An antibody Fv against an alpha/beta hydrolase from Mucilaginibacter

A phenylalanine stands at the end of an isoleucine-rich strand in the target, an alpha/beta hydrolase from Mucilaginibacter, possibly shown here as a single domain. That strand and its neighboring helices and loops form the site our antibody Fv faces.

The target sequence is: MGINPAKIGIIGFSAGGHLASTAETHYKDALIPNKDNISLRPDFAILMYPVITFGDKTHQGSKDNLIGTTPTQAMVDLYSNEKQVTENTPPTLIIMAQDDGTVPIENAVLFYSALVKNKVKTEMHLYQKGGHGFGIDNRQSPDKWFDWCKHWLATNGF

The starting Fv is: VH: QVQLVQSGAEVKKPGSSVKVSCKASGGSLINHIVSWVRQAPGQGLEWMGWIFPFLDVTNYAQKFQGRVIITADESSNTAYMELNSLKSEDTAVYYCAKMNNDGVVRLGRGELGTPDIWGQGTMVTVSS VL: DIVLTQTPLSLPVSLGDQASISCRSSQSLLNIYGNTYLHWYLQKPGQSPKLLIYKVSNRYSGVPDRFSGSGSGTDFTLKISRVEAEDLGVYFCSQTSHYPTITFGAGTKLELK

The predicted pose of the binder on its target:
């Protein structure tokens, strides 16, 4: 893959997509003093079939694990990562299949829409078929998203 | 749930190479960093390198740089470690280990996670 | 380079004793994300290492509660409240805090007196 070693990347899969998108939208919430003024902001994110929202289209298990079964609306909104995108959110690539039976497609669509509205560099590839968890090779499509990933990373200097 | 099964023991001559396989079942390797660690008889554990198969990113311990090649094949769900120019001091048990990272991999100023699942080990004996 | 120094290297015990093993790192294991990736493993003869404690103090699944880990920064301790025969073997500490490296201590052999 030839990733630029000077760049900080974060890659999240499924429920880990919520962790990754939280890291890219909440990076100013550092847990320790940053005495060397080191930014915790990733330079880019890749989100594979990600959980994003804790709203109506959430993956319930992920929501329950992070904020409990009786969260306040404020907690739901804070961790609905589509609602936390800013113009400073790092460039993000999103890959998903619309027939995902585990994570509703709205997770990808909502996040993509928020990135575009905030003028964040982004690309999204949605397969018609692939289910959940197909990895690098969606065997239900001849299209190789990995080639598009390489191009996107190169174009943006990653 | 993930299990790692390694290839069988090998006897090799000095100057040759060995390629050890590490096949996963019960889950995919591609989403995880896979590390290789060896242990010479009566000695401690020594990290050799790792691969993140998803982006084909590798890192090798300085001691092994230039002699070790770590690869992965998604279609067979298998990682490989090849050690070249074998010497008698390379006689060891070779382990693969899957890193647990909670579905997130950070590269650059990153986090590897925790080696939680280990293969059974592969004895490689280098003798004349 | 990170060095992990374990003490003692050999720990003779009687069954039922409390055991304590120290791991000292040459550098702080607190990373920029606020995590400390210091782990403990048990290796029995002829077996691969088995994870006991991860990230200082978290027991891995299936590990009895007689095992506990503690520490911060550079100093870490594994305790076994009541040693059982199945606990005998070699204990290793390991760090994964200093990306991209993985480091192991030299080991502590827990053995019968």
């Amino acid at each position: 893959m030839g990733i630029n070693p000077a760049k900080i990347g974060i890659i999240g899969f499924s429920a880990g997509g919520h962790l990754a998108s939280t890291a890219e939208t909440h990076y100013k919430d550092a847990l320790i003093p940053n005495k060397d003024n080191i930014s915790l902001r990733p330079d880019f994110a890749i989100l594979m079939y990600p959980v994003i929202t804790f709203g109506d289209k959430t993956h319930q298990g992920s929501k329950d694990n992070l904020i409990g079964t009786t969260p306040t609306q404020a907690m739901v909104d804070l961790y609905s990562n589509e609602k936390q995108v800013t113009e400073n959110t790092p460039p993000t690539l999103i890959i998903m299949a619309q027939d995902d039976g585990t994570v509703p497609i709205e997770n990808a669509v909502l996040f993509y829409s928020a990135l575009v509205k905030n003028k964040v560099k982004t690309e999204m590839h949605l397969y018609q078929k692939g289910g959940h968890g197909f990895g690098i090779d969606n065997r239900q499509s001849p299209d190789k998203w990995f080639d598009w990933c390489k191009h996107w990373l190169a174009t943006n200097g990653f | 749930q993930v299990q790692l099964v390694q290839s069988g023991a090998e006897v090799k001559k000095p100057g040759s190479s060995v390629k050890v396989s590490c096949k996963a079942s019960g889950g995919s390797l591609i989403n995880h960093i896979v590390s290789w660690v060896r242990q010479a008889p009566g000695q401690g554990l020594e990290w050799m390198g790792w691969i993140f198969p998803f982006l084909d990113v590798t890192n090798y311990a300085q001691k092994f740089q230039g002699r070790v090649i770590i690869t992965a094949d998604e279609s067979s769900n298998t990682a490989y470690m090849e050690l070249n120019s074998l010497k008698s001091e390379d006689t060891a048990v070779y382990y693969c280990a899957k890193m647990n990272n909670d579905g997130v991999v950070r590269l650059g100023r990153g986090e590897l996670g925790t080696p939680d699942i280990w293969g059974q080990g592969t004895m490689v004996t280098v003798s004349s | 380079d990170i060095v992990l120094t374990q003490t003692p290297l050999s720990l003779p015990v009687s069954l039922g004793d409390q055991a304590s093993i120290s791991c000292r790192s040459s550098q702080s294991l607190l990373n920029i994300y606020g995590n400390t990736y210091l782990h403990w493993y048990l290796q029995k003869p002829g077996q691969s290492p088995k994870l006991l404690i991860y990230k200082v103090s978290n027991r891995y699944s299936g590990v009895p509660d007689r095992f506990s880990g503690s520490g911060s920064g550079t100093d870490f301790t594994l305790k076994i409240s009541r040693v059982e025969a199945e606990d005998l073997g070699v204990y290793f500490c390991s760090q994964t805090s200093h990306y991209p490296t993985i480091t192991f201590g030299a080991g502590t052999k827990l053995e019968l007196k």

Residues are numbered sequentially along each chain, without an antibody numbering scheme. Every structure and every change in binding described here comes from computation, and none is measured.

In the starting model, VH CDR-H3 runs along the strand, its backbone hydrogen-bonding to the target's Gly9, Ile11 and Phe13. CDR-H2 lies against the target's Ile11, Phe13, Met48 and Trp145, while VL CDR-L1 meets its Ile32, Ile38 and Leu40. Each variant is built on the incumbent, the best design so far, and compared with it.

VH Arg109, in CDR-H3, rests against the target's Ile8 and Ile38. How would changing arginine 109 to tyrosine affect the interaction? It is predicted to weaken it, so arginine stays. Tyrosine reaches the same isoleucines, leaving the loss unexplained by the contacts. Arginine's flexibility or charge may suit this spot better than a rigid ring.

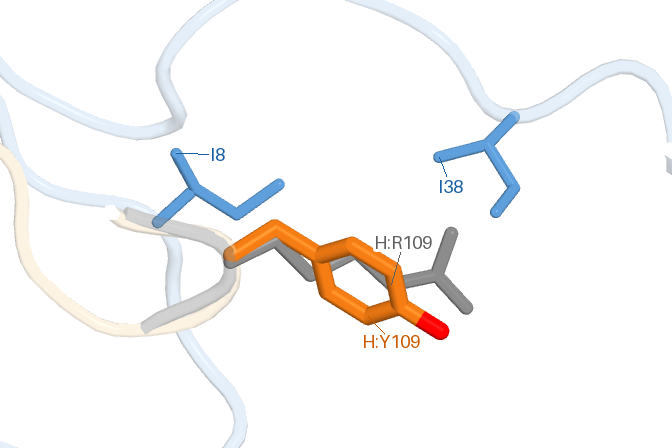
VH arginine 109 to tyrosine beside the target's Ile8 and Ile38, with the old side chain gray, the new one orange and target residues blue. Dashes in these pictures mark polar contacts in a single prediction; the discussion ignores those that don't recur across predictions.

VH Val105, in CDR-H3, shares a backbone hydrogen bond with the target's Ile11. Is valine 105 to alanine a neutral change? No, it is predicted to be highly detrimental, and is dropped. The model no longer places the Fv with confidence. Alanine has the same backbone atoms, but valine's branched side chain favors an extended conformation, which may hold the loop against the strand.

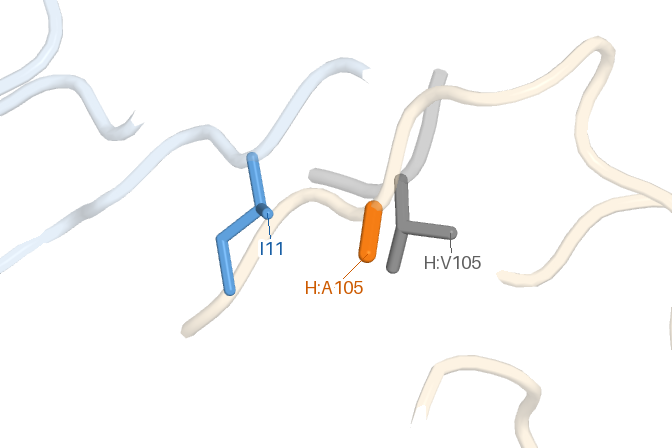
VH valine 105 to alanine near the target's Ile11.

Is it true that a larger residue at that same Ile11 pairing, VH valine 105 to tyrosine, would impair recognition? Yes, predicted recognition falls sharply, and valine remains. Again no reliable arrangement emerges. With both a smaller and a larger residue faring badly, the position seems to need something close to valine's size and shape.

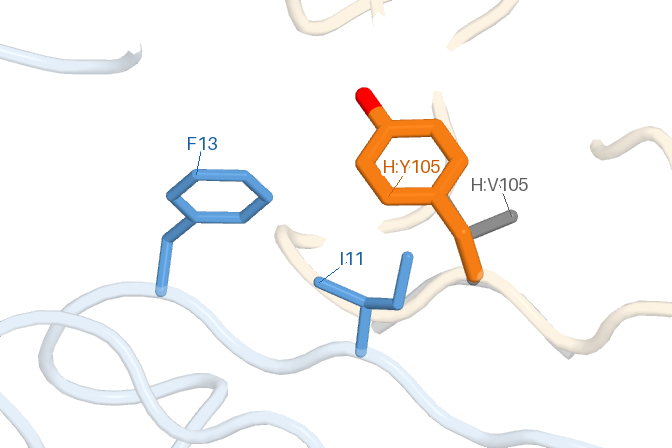
VH valine 105 to tyrosine near the target's Ile11 and Phe13.

VH Asp56, in CDR-H2, only grazes the target's Met1. What would aspartate 56 to glycine do together with VH valine 105 to alanine, at the Ile11 pairing? The pair would greatly weaken predicted binding, and is discarded. The binding geometry is uncertain, as it is with the alanine alone. Glycine offers no rescue, but its own effect cannot be read here.

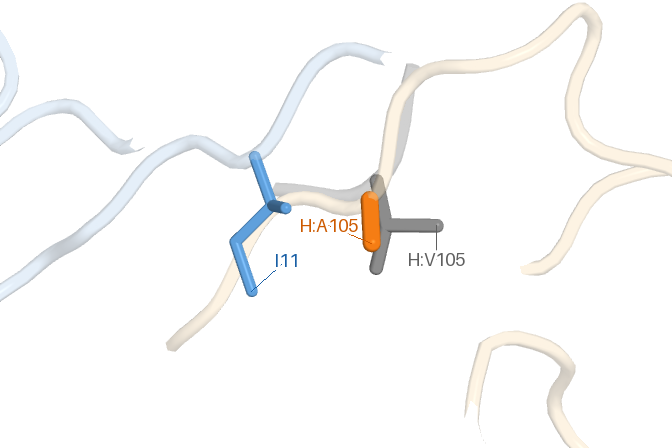
VH valine 105 to alanine, one of this variant's replacements, near the target's Ile11.

VL His98, in CDR-L3, has no consistent contact with the target. Is histidine 98 to phenylalanine neutral for binding? No, it is predicted to be beneficial, and this variant becomes the incumbent. Phenylalanine makes no steady contact either, and VH Arg106 eases away from the target's Ile10. The contacts do not account for the gain, which may arise from packing within the Fv.

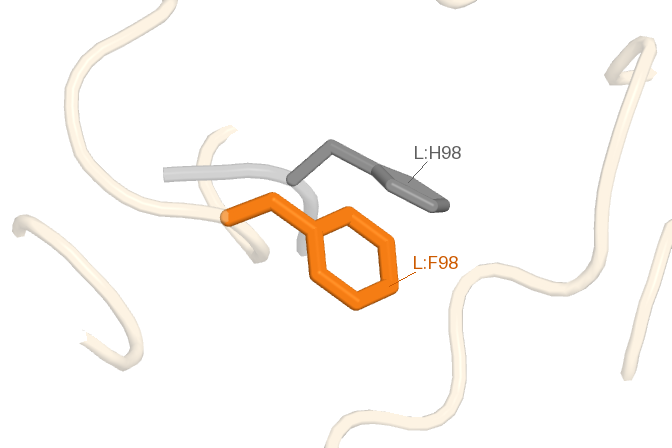
VL histidine 98 to phenylalanine, with no target residue near enough to draw.

In CDR-H2, VH Phe52 lies against the target's Ile11 and Phe13, and VH Pro53 brushes its Ile136. Would phenylalanine 52 to tyrosine with proline 53 to alanine impair recognition? Yes, severely in the prediction, so neither is kept. The model cannot settle on a complex. A hydroxyl may be unwelcome in this nonpolar patch, or losing proline may loosen the loop, and the variant cannot separate the two.

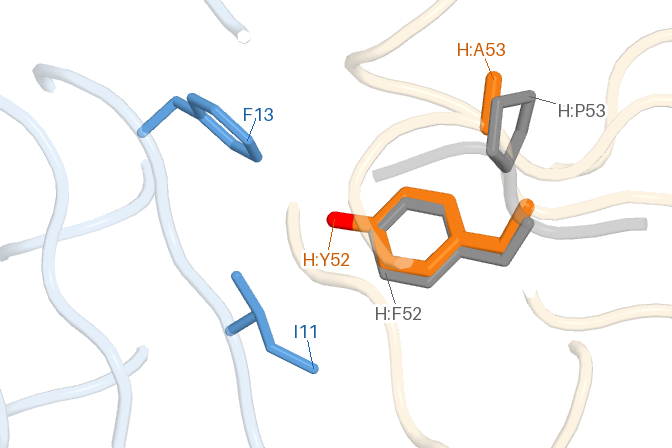
VH phenylalanine 52 to tyrosine and proline 53 to alanine near the target's Ile11 and Phe13.

VL Tyr33, in CDR-L1, leans on the target's Leu40. How would tyrosine 33 to leucine change the interaction? It likely wouldn't, according to the model, and the incumbent keeps its tyrosine. Leucine also touches Leu40, suggesting that nonpolar contact is enough here, without a ring or hydroxyl.

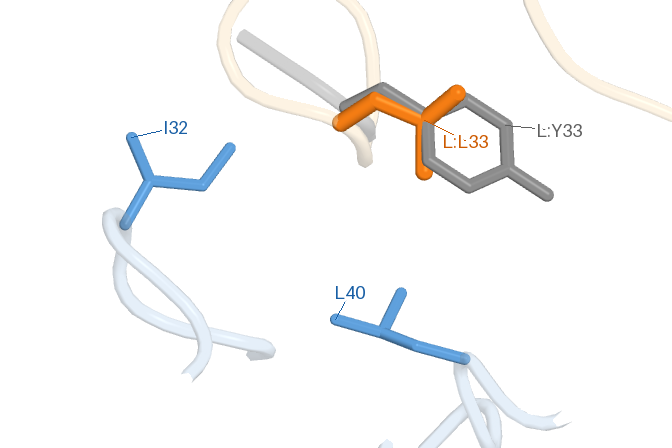
VL tyrosine 33 to leucine near the target's Ile32 and Leu40.

In CDR-H3, VH Asp102 barely reaches the target's Gly16, while VH Val105 pairs with its Ile11. Is aspartate 102 to tyrosine with valine 105 to glutamate a neutral combination? No, the computed effect is strongly detrimental, and both are dropped. No dependable docking remains. A charge beside the greasy strand could be costly, consistent with the other losses at 105, though the tyrosine may contribute.

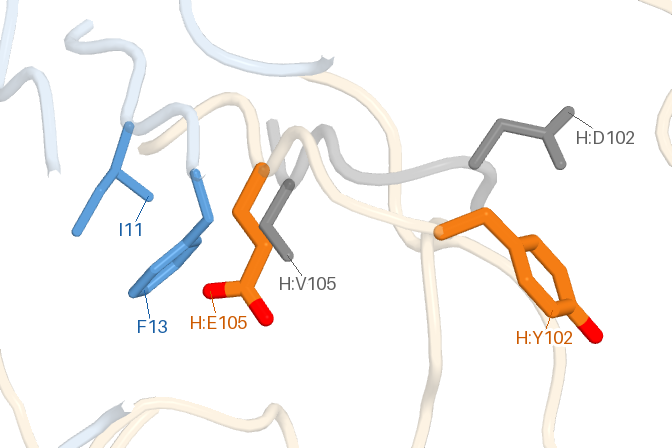
VH valine 105 to glutamate and aspartate 102 to tyrosine near the target's Ile11 and Phe13.

VH Gly108, further along CDR-H3, skims the target's Lys7, much as VH Asp102 skims its Gly16. Is it true that aspartate 102 to serine with glycine 108 to aspartate would impair recognition? It is, with a large predicted loss, and the incumbent stands. The Fv's placement becomes uncertain. Either replacement could disturb the loop's shape, so light contact is no guarantee that a position is free to vary.

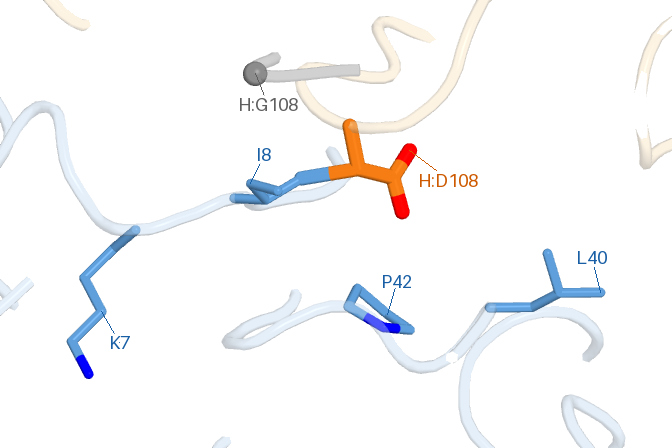
VH glycine 108 to aspartate, one of this variant's replacements, near the target's Lys7, Ile8, Leu40 and Pro42.

VH Asn31, in CDR-H1, sits against the target's Phe13. How would asparagine 31 to leucine alter the interaction? It is expected to weaken it greatly, so asparagine stays. Leucine touches Phe13 and Gly135, and VH Val105 gains packing with Ile11. However, VH Phe52 loses Phe13, and VH Phe54 trades Ile11 and Phe13 for the target's Phe146 and Cys149. The leucine apparently pushes CDR-H2 off the strand, at a cost the new contacts do not repay.

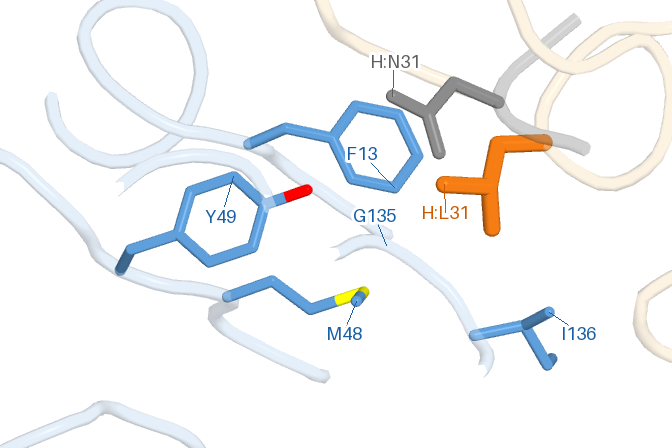
VH asparagine 31 to leucine among the target's Phe13, Met48, Tyr49, Gly135 and Ile136.

VH Val104, in CDR-H3, nestles among the target's Ile10, Gly16 and Leu19. Is valine 104 to serine neutral? No, the model finds it highly detrimental, and it is set aside. Serine retains only Ile10. VH Asp102 and Arg106 pick up the target's Leu19 and Ile10, respectively, while VH Arg109 loses a hydrogen bond to its Ser39 backbone. A small polar side chain probably underfills this nonpolar hollow between strand and helix.

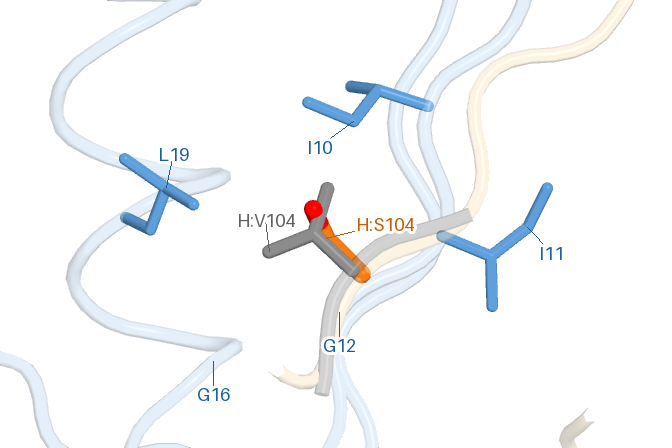
VH valine 104 to serine near the target's Ile10, Ile11, Gly12, Gly16 and Leu19.

VH Leu107, in CDR-H3, makes a backbone hydrogen bond with the target's Gly9 and touches its Ile11. Would leucine 107 to isoleucine impair recognition? No, predicted recognition improves, and the isoleucine joins the incumbent. The hydrogen bond persists and the packing shifts toward Gly9, while VH Leu55 loses the target's Ile46. Isoleucine, like valine, branches next to the backbone and favors a strand shape, which may steady the pairing.

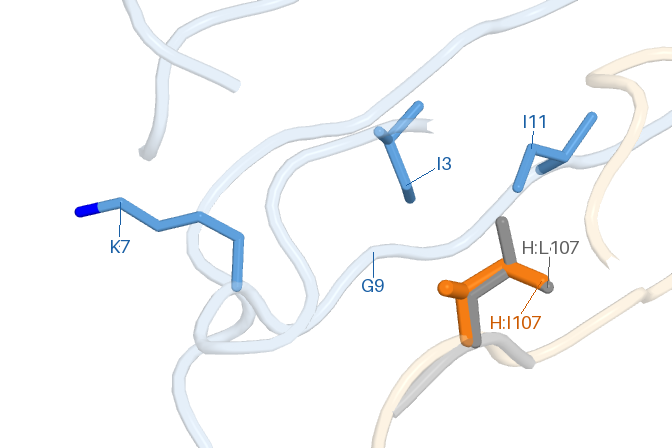
VH leucine 107 to isoleucine near the target's Ile3, Lys7, Gly9 and Ile11.

VH Gly103, in CDR-H3, is hydrogen-bonded backbone to backbone with the target's Phe13. What would glycine 103 to isoleucine do to the interaction? It would weaken it drastically in the model, so glycine is retained. The prediction yields no trustworthy complex. There may be no room for a bulky side chain, or the loop may need a bend that glycine adopts easily.

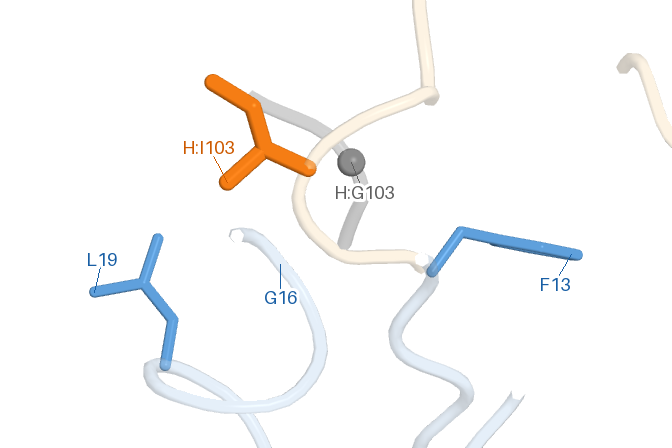
VH glycine 103 to isoleucine near the target's Phe13, Gly16 and Leu19.

VH Arg106, in CDR-H3, now only brushes the target's Gly9 and Ile10. Is arginine 106 to tyrosine a neutral change? Yes, about neutral in the prediction, and it is not carried forward. Tyrosine settles on Ile10 and VH Phe54 picks up the target's Ile136, but VH Val57 loses its contact with Ile3. These shifts may offset one another, and the positive charge appears dispensable.

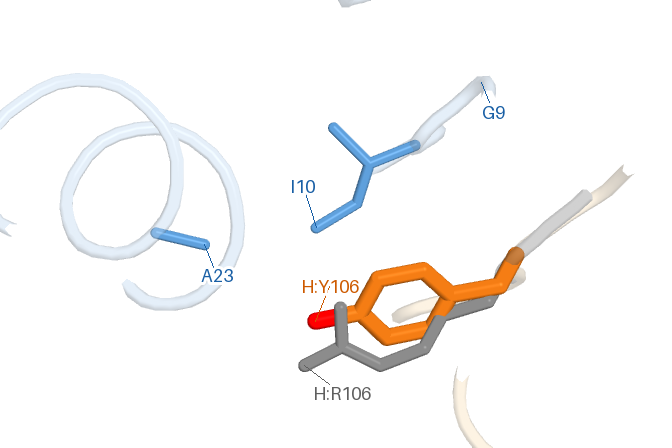
VH arginine 106 to tyrosine near the target's Gly9, Ile10 and Ala23.

VH Phe54, in CDR-H2, contacts the target's Ile11, Phe13, Ile46, Met48 and Trp145, while VH Gly108 lightly meets its Lys7 and Ile8. Is it true that phenylalanine 54 to methionine with glycine 108 to asparagine would impair recognition? No, recognition is predicted to improve, and both enter the incumbent. Methionine keeps the ring's partners and adds the target's Cys149. Asparagine hydrogen-bonds to the target's backbone at Asn4 and Lys7 and rests on Pro5. VH Ile30 gains the target's Trp145 and Phe146, and VH Leu55 gains its Leu153, though VH Phe52 loses Phe13. A flexible side chain may fit the pocket better, and an amide may anchor the loop, but neither can be credited alone.

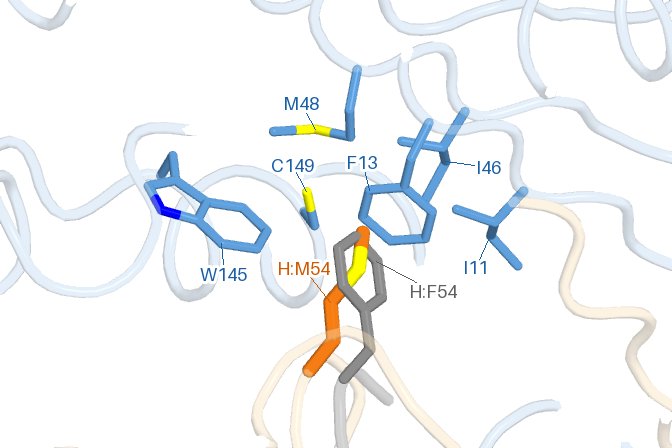
VH phenylalanine 54 to methionine, one of this variant's replacements, among the target's Ile11, Phe13, Ile46, Met48, Trp145 and Cys149.

VH Ser28, in CDR-H1, just reaches the target's Ile136. How would serine 28 to tryptophan change the interaction? Predicted binding hardly moves, and serine stays. Tryptophan lies against the target's Gly135 and Ile136, but extra contact with this outlying loop seems to be worth little.

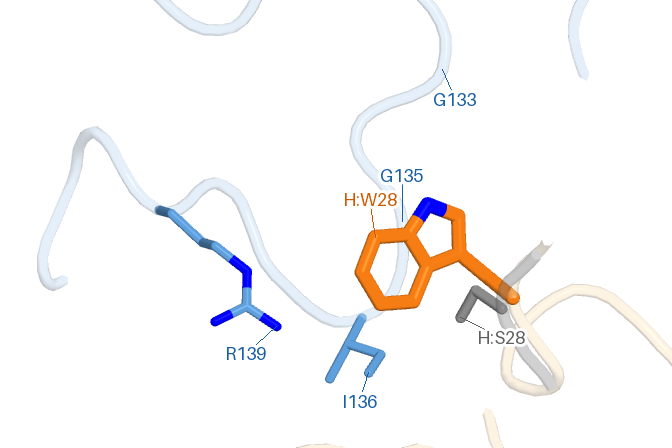
VH serine 28 to tryptophan near the target's Gly133, Gly135, Ile136 and Arg139.

The best design overall carries VL Phe98 and VH Met54, Ile107 and Asn108. Its interface is modelled with confidence, and its predicted binding is far better than the starting design's.

Its sequence is: VH: QVQLVQSGAEVKKPGSSVKVSCKASGGSLINHIVSWVRQAPGQGLEWMGWIFPMLDVTNYAQKFQGRVIITADESSNTAYMELNSLKSEDTAVYYCAKMNNDGVVRINRGELGTPDIWGQGTMVTVSS VL: DIVLTQTPLSLPVSLGDQASISCRSSQSLLNIYGNTYLHWYLQKPGQSPKLLIYKVSNRYSGVPDRFSGSGSGTDFTLKISRVEAEDLGVYFCSQTSFYPTITFGAGTKLELK

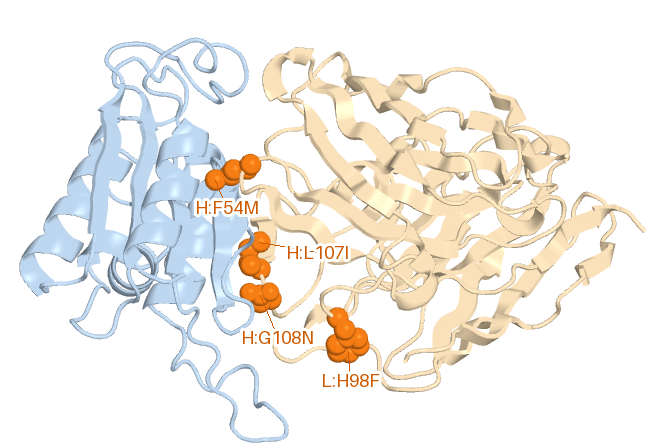
The final complex, with the target pale blue, the Fv pale orange and the side chains that differ from the start as orange spheres.

For this target, the predictions favor a CDR-H3 that pairs with the strand at Gly9, Ile11 and Phe13. That means glycine at VH 103 and compact, branched nonpolar residues beside it: valine at 104 facing the target's Ile10 and Leu19, valine at 105, and isoleucine at 107. They also favor nonpolar CDR-H2 residues in the pocket around the target's Ile11, Ile46, Met48 and Trp145, with methionine at VH 54 supported jointly with a hydrogen-bonding asparagine at 108. Asparagine is preferred at VH 31, arginine at VH 109 and phenylalanine at VL 98, while VH 28, VH 106 and VL 33 tolerate the alternatives tried.

The predictions argue against bulk at VH 103, a small polar residue at 104, departures from valine at 105, and added hydrophobic contact that draws CDR-H2 away from the strand. Changes to VH Phe52, Pro53 and Asp102 call for caution, since they appear only in combinations that fare poorly in the model.